Reshaping a nanobody against an SCP2 domain

Our target is an SCP2 domain-containing protein from Actinomycetota: MSVKYTVSFGKGEKASEGPDNADVAVSIDAKFTSMDPTAAFMLGKLKAEGNTRALFEALWSGEAESAISRLASRP

Our binder is a nanobody, and it starts as: QVQLVESGGGSVQAGGSLRLSCAASGSSYSRIAMAWFRQAPGKGREGVAVIGGSPHYADAVKGRFTISQDNAKNTLYLQMNSLKPEDTAMYYCAALVITRPPGGPGTYEFSQYWGQGTQVTVSS

Co-folded model of the target and the binder:
């Protein structure tokens, strides 16, 4: 199952990774990207649209943490 | 269904330490993450520490607080050192839990659970 990740930096600036037709789309504001993605989800700071199994597997495997960290590190 | 019960709160002078505990009981589904949140009077609830993959901390507590868990005792801990008056708040334990295990067709079901809170008061 596939995931699209989007990190928003404000002022319309965004960085994304993953296919546009992903099974789930995950989004988070850059200021929350140092938080564990599961915690961010529990606080309503990480948003997900789509297949909950795809989301769950990405959180469980550590894939979500890795992808968000890569996107947040972009200048 | 999961129940979370916090303990270990209390009053302490600035510079002191406290250790919070959160005992989990109920259904035997896999937990994805455990967390501590806090809410000071007149403020919103904020994340303090989370453990799911690696541990993560709010900037205000980094280097002073340590989250850990003991899976054999089904217990989550928050070791709080070098406490400041600004740490005064109600502290809540929370869990994100899979309620329908994988292995069949369909998607996972999950729920969030929250404890009632334990008060931490730090006086100068």
């Amino acid at each position: 199952m596939s995931v699209k990740y989007t990190v928003s930096f404000g002022k319309g600036e965004k960085a994304s990774e993953g296919p546009d037709n992903a099974d789930v789309a995950v989004s988070i504001d850059a200021k929350f990207t140092s938080m564990d993605p599961t915690a961010a989800f529990m606080l309503g700071k990480l948003k997900a649209e789509g297949n909950t199994r795809a989301l769950f597997e990405a959180l469980w495997s550590g894939e979500a943490e890795s992808a968000i960290s890569r996107l947040a590190s972009r200048p | 269904q999961v129940q979370l019960v916090e303990s270990g709160g209390g009053s302490v002078q600035a510079g002191g330490s406290l250790r919070l505990s959160c005992a989990a009981s109920g259904s035997s589904y896999s937990r994805i993450a455990m967390a501590w949140f806090r809410q000071a009077p007149g403020k919103g609830r904020e994340g303090v520490a989370v453990i799911g993959g690696s541990p993560h901390y709010a900037d205000a507590v980094k280097g002073r607080f340590t989250i850990s868990q003991d899976n054999a005792k089904n217990t989550l801990y928050l070791q709080m050192n070098s406490l400041k008056p600004e740490d005064t708040a109600m502290y809540y334990c929370a869990a994100l839990v899979i309620t329908r295990p994988p292995g069949g067709p369909g998607t996972y079901e999950f729920s969030q659970y929250w404890g009632q809170g334990t008060q931490v008061t730090v006086s100068s």

The site is mostly helical. One stretch of the target offers hydrophobic A39, M42 and L43, following acidic D36, and another mixes aromatic F56 and W60 with charged R53, E57 and E65. At the outset, the binder's CDR2 loop lies against target D36 and A39, its CDR1 touches F56, and its CDR3 reaches from F41 and M42 to T52, R53 and F56.

Every structure and outcome here comes from computation, not experiment. Residues are numbered sequentially along each chain, with no antibody scheme.

We begin with H56E in CDR2 and Q112M in CDR3. Here's the takeaway: predicted binding improves greatly. Binder H56 lay against target D36 and hydrogen-bonded to E65, whereas E56 rests on M35 and A39. Binder M112 keeps the glutamine's contact with target M42, now pairing hydrophobic side chains. The whole nanobody also shifts: its V50 trades target D36 for M42 and L43, its L96 gains F56, and its I32 and F37 lose F56 and L43, respectively. Better hydrophobic seating may explain the gain, but we can't credit either change alone. Both carry forward.

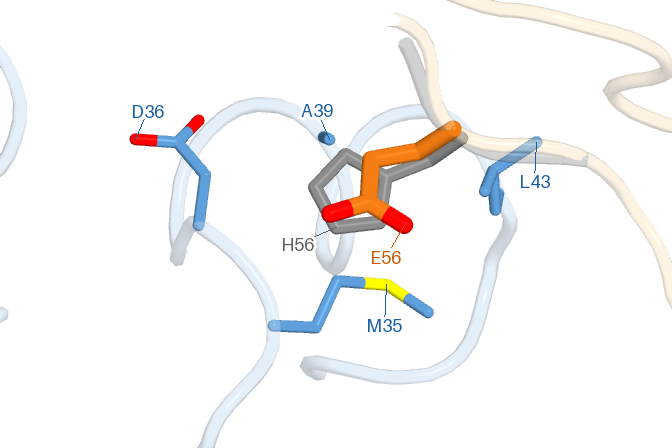
H56E near target M35, D36, A39 and L43, with the old binder laid onto the new pose (old side chain gray, new one orange, target residues blue). Each close-up shows one of several predicted models, with close polar atoms joined by dashes; a bond that most other predictions lack is treated as absent in the text.

Next comes G52A in CDR2, and its computed effect on affinity is beneficial. Glycine made no lasting contact, while alanine's methyl group sits against target T38, plausibly filling a small gap. We keep this change.

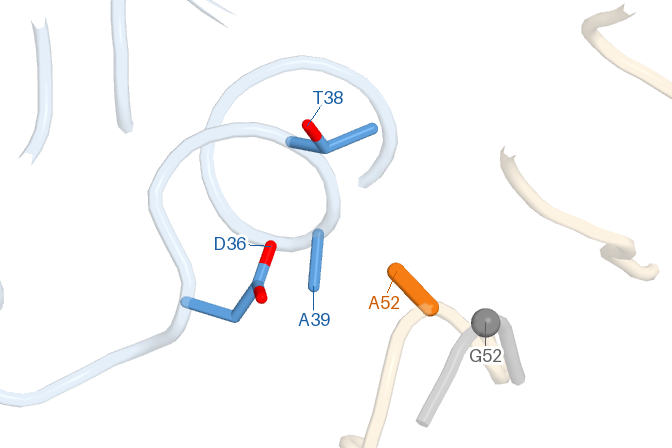
G52A beside target D36, T38 and A39.

Between the I32L mutant and the best design so far, neither is predicted to be the better binder. Both side chains at this CDR1 position lean on target W60, so the swap preserves the chemistry. Binder Y29 also reaches W60, without evident benefit. I32 stays.

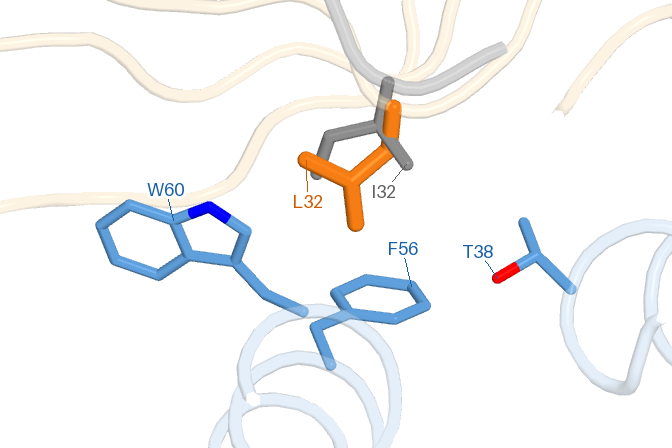
I32L with target T38, F56 and W60.

I32T with Y57M is expected to weaken binding sharply. Binder T32 still meets target W60, and position 57 in CDR2 only grazes target L43, before and after. A smaller, more polar threonine may suit tryptophan poorly, though either change could be responsible. Binder A33 gains contact with target M42, and binder D59 forms a salt bridge with target K45, but these don't compensate.

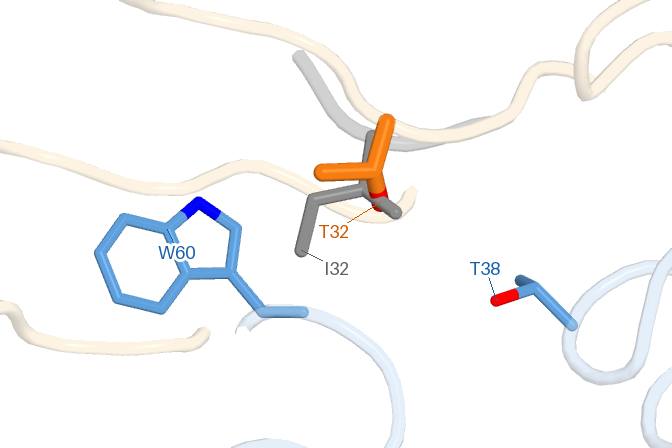
I32T with target T38 and W60.

For E56M with Y57F, the model expects binding to fall steeply. Binder E56 rested on target M35 and A39, with Y57 skimming L43. The mutant can't be placed reliably on the target, so we have no new contacts to explain the loss.

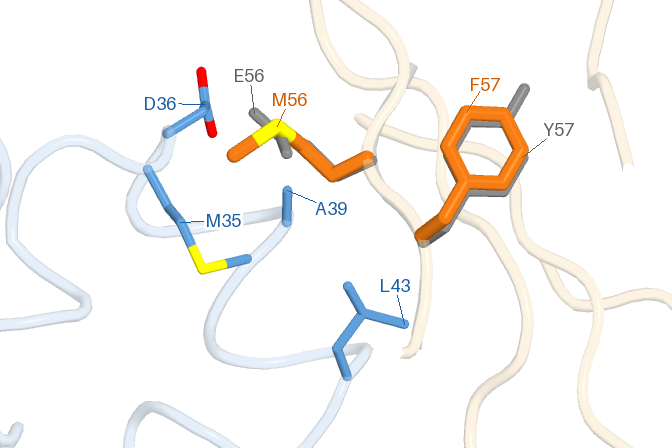
E56M and Y57F with target M35, D36, A39 and L43.

The mutant carrying Y57W and G106R behaves in the model as a compromised binder. Despite its size, tryptophan makes no more of target L43 than tyrosine did. In CDR3, glycine brushed target E57, but arginine finds no stable partner, even with that opposite charge nearby. We keep neither change.

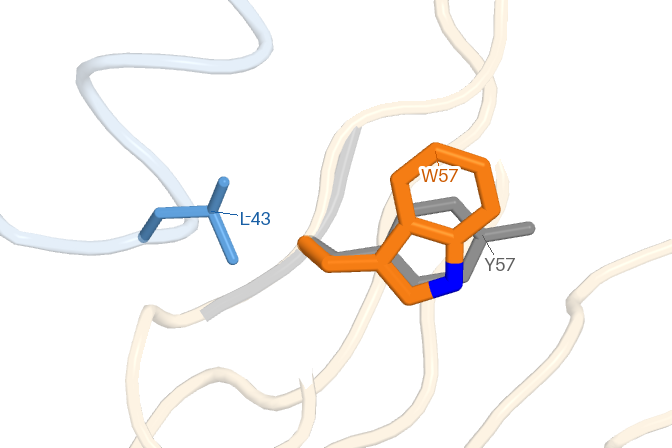
Y57W beside target L43.

Now take L96I with T107G, both in CDR3. The takeaway is that predicted binding deteriorates. Binder I96 keeps target F56 and adds M42, but binder M112 loses M42, and position 107 gives up a faint touch on target E57. Isoleucine branches closer to the backbone and may disturb neighbouring packing, though this pair alone can't establish that.

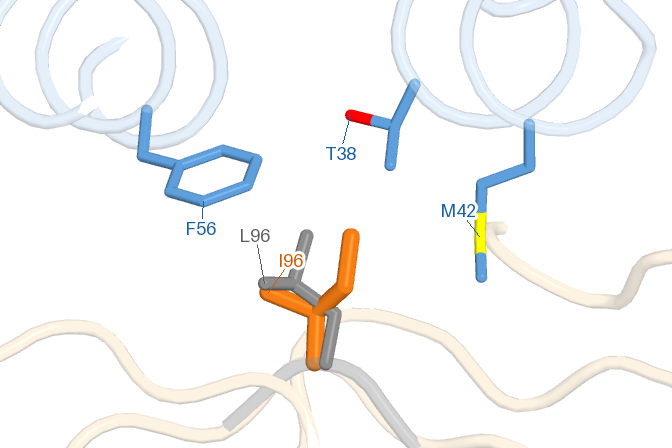
L96I among target T38, M42 and F56.

For A33M with D59S, the modelled effect on affinity is strongly detrimental. Binder A33 lay just within reach of target T38 and M42, and binder D59 just within reach of K45. No dependable arrangement emerges for the mutant. Methionine might crowd the interface, or the lost charge might matter.

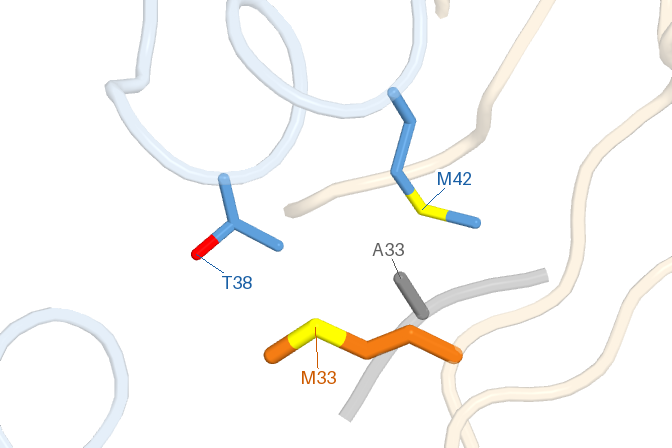
A33M with target T38 and M42.

Set T107G alone against the best design so far, and the prediction favors neither. Losing the threonine's slight contact with target E57 seems to cost little. That points to L96I, alone or in combination, as the trouble in the earlier pair. We retain T107.

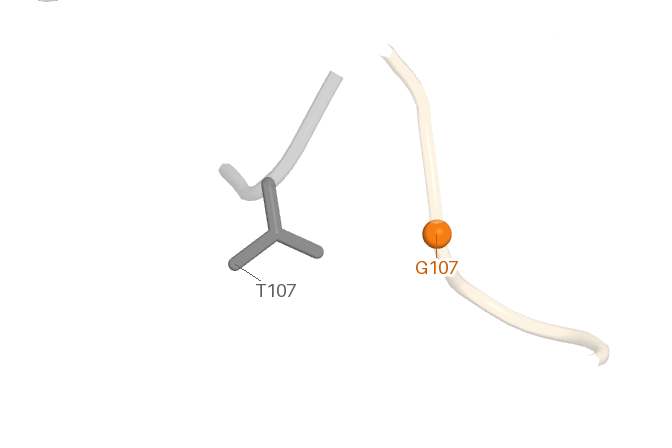
T107G, with the old binder laid onto the new pose and no target residue close enough to draw.

A52S is expected to leave binding as it is. Serine keeps alanine's contact with target T38 and adds a hydrogen bond to D36. That bond may only repay the cost of stripping water from the polar groups. Alanine stays.

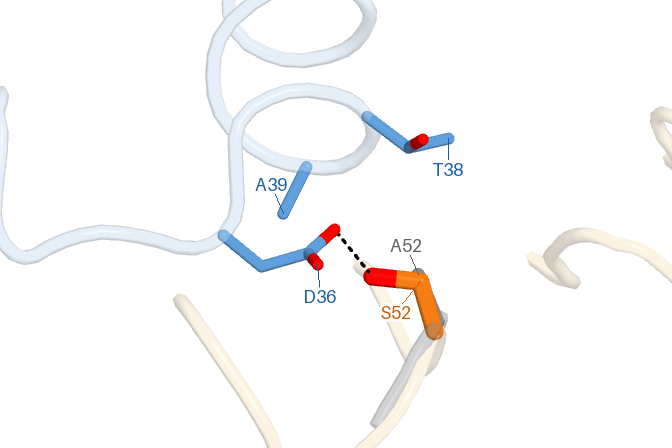
A52S beside target D36, T38 and A39.

For S30A with F110V, the model expects binding to fall. In CDR3, F110 spanned target F56, E57 and W60, while valine reaches only F56. Binder position 30 also loses a light touch on W60, although binder A33 gains target M42. The missing aromatic ring is a plausible cause, but it isn't isolated here.

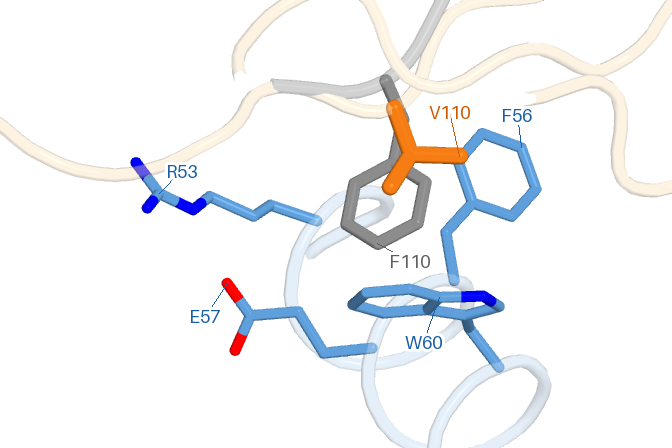
F110V with target R53, F56, E57 and W60.

With V50W and F110W, the modelled nanobody behaves as a severely compromised binder. Its V50 nestled among target A39, M42 and L43, and its F110 covered F56, E57 and W60. The tryptophans may be too bulky, but without a trustworthy pose that remains a guess.

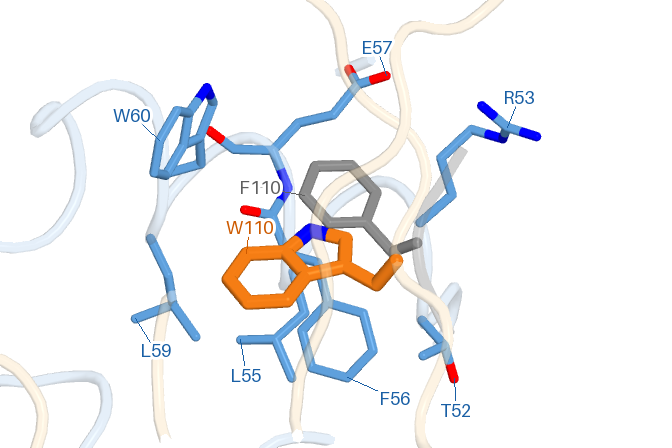
F110W laid onto the earlier design's pose, near target R53, F56, E57 and W60.

Here's the takeaway for A33N with L96F: predicted binding deteriorates badly. Binder A33 bordered target T38 and M42, and binder L96 pressed on F56. Added polarity or added bulk could upset this region, but the mutant's placement is too uncertain to tell.

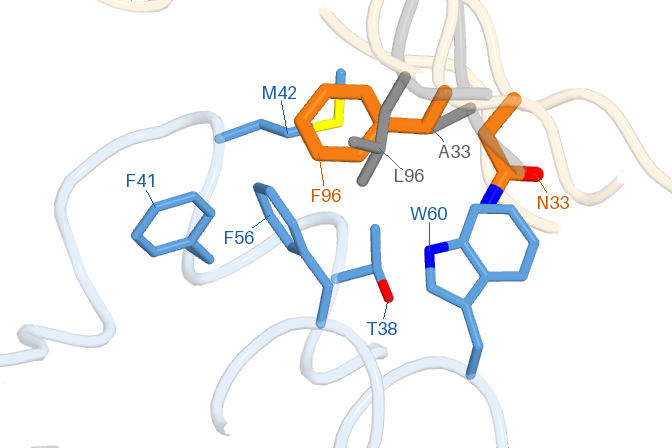
A33N and L96F with target T38, F41, M42, F56 and W60.

The expected effect of A52E with L96G on affinity is highly detrimental. Binder A52 and L96 had met target T38 and F56, respectively, and now no convincing complex emerges. Glutamate may be too large or be repelled by target D36, while glycine removes the side chain that lay on F56.

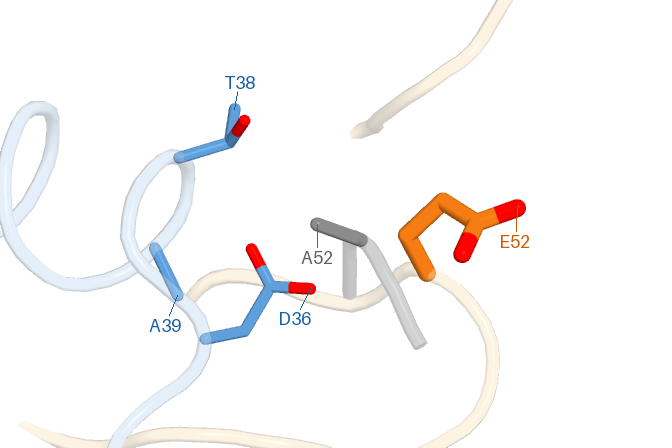
A52E laid onto the earlier design's pose, near target D36, T38 and A39.

Now compare the mutant carrying I32L and G53K with the best design so far. The better predicted binder is the mutant. In CDR2, G53 had no regular partner, whereas K53 forms a salt bridge with target E65. Binder L32 keeps target W60 and adds T38, and binder Y29 joins it on W60. Since I32L alone was neutral, the new charge pair probably drives the gain, perhaps with help from leucine. Both changes carry forward.

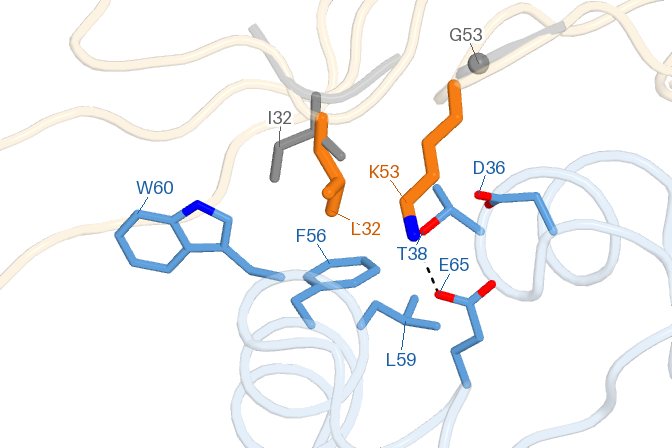
I32L and G53K with target D36, T38, F56, L59, W60 and E65.

A52D with E56V is expected to weaken binding greatly. Binder A52 sat on target T38, and binder E56 on M35 and A39, but the mutant has no reliable pose. It echoes earlier pairs that put an acid at binder position 52 or a hydrophobic residue at 56, so either change could be at fault.

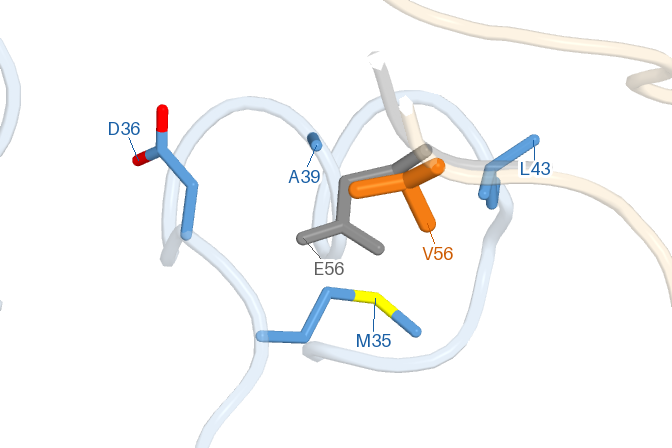
E56V with target M35, D36, A39 and L43.

For Y108R with F110N, the model expects binding to drop. Binder Y108 made a backbone hydrogen bond to target R53 and lay against W60, while arginine merely brushes the like-charged R53. Binder F110 covered target R53, F56, E57 and W60, while asparagine just skims F56 and E57. Binder S30 gains W60, but Y29 loses it, and A52 loses target T38. Stripping aromatic cover from this helix probably explains the decline.

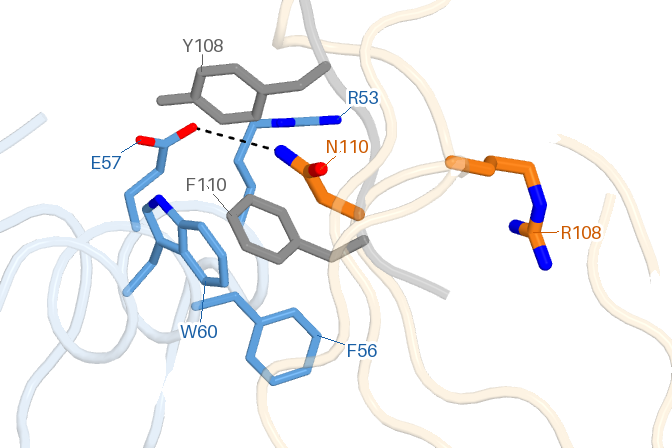
Y108R and F110N with target R53, F56, E57 and W60.

The single mutant F110W comes out of the computation as a weaker binder. Tryptophan retains target F56, E57 and W60 but loses R53, and binder Y29 and A52 come away from target W60 and T38. The larger ring may nudge the nanobody out of place. This milder loss suggests that V50W contributed to the earlier pair's steep one, although the surrounding design differs.

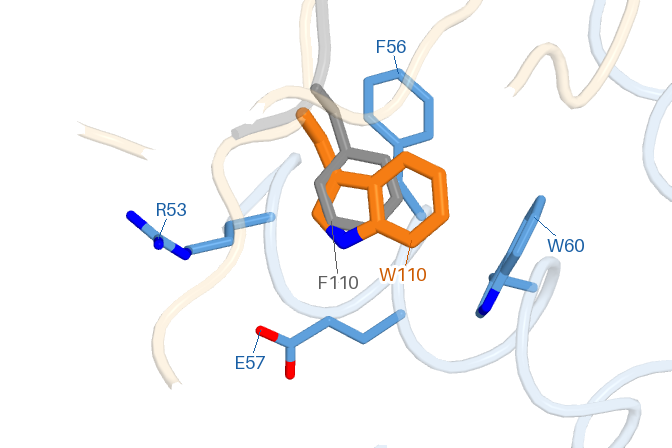
F110W with target R53, F56, E57 and W60.

The best design overall carries I32L, G52A, G53K, H56E and Q112M. It has a confidently modelled interface and is predicted to bind far better than the start. Its sequence is: QVQLVESGGGSVQAGGSLRLSCAASGSSYSRLAMAWFRQAPGKGREGVAVIAKSPEYADAVKGRFTISQDNAKNTLYLQMNSLKPEDTAMYYCAALVITRPPGGPGTYEFSMYWGQGTQVTVSS

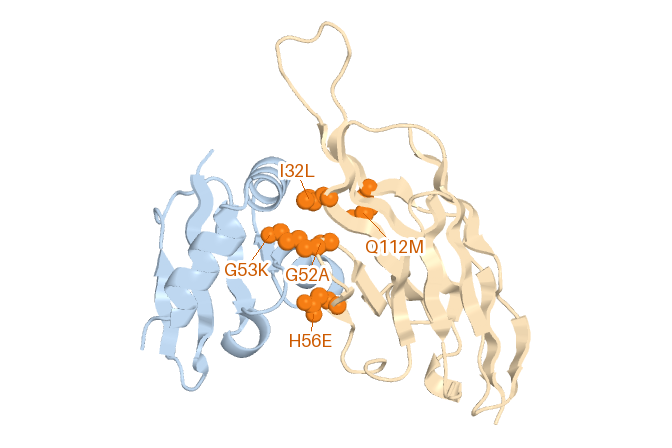
The final complex, with the target pale blue, the binder pale orange and the side chains that differ from the start as orange spheres.

So what does this target want? The predictions favor hydrophobic and aromatic cover for its F56 and W60, supplied by binder Y29, L32, L96, I98, Y108 and F110, with phenylalanine preferred to tryptophan at 110. Around target M42, they favor nonpolar packing from binder A35, F37, V50 and M112. In CDR2, they favor a small alanine or serine at 52 against target T38, a lysine at 53 to pair with target E65, and glutamate at 56, though that position never changes alone.

They disfavor extra bulk at binder positions 33 and 50, acids at 52, threonine at 32, replacing L96, and removing the rings at 108 and 110. Those warnings come from paired changes, so hold them loosely. Remember, too, that an added hydrogen bond or salt bridge doesn't by itself guarantee better predicted binding.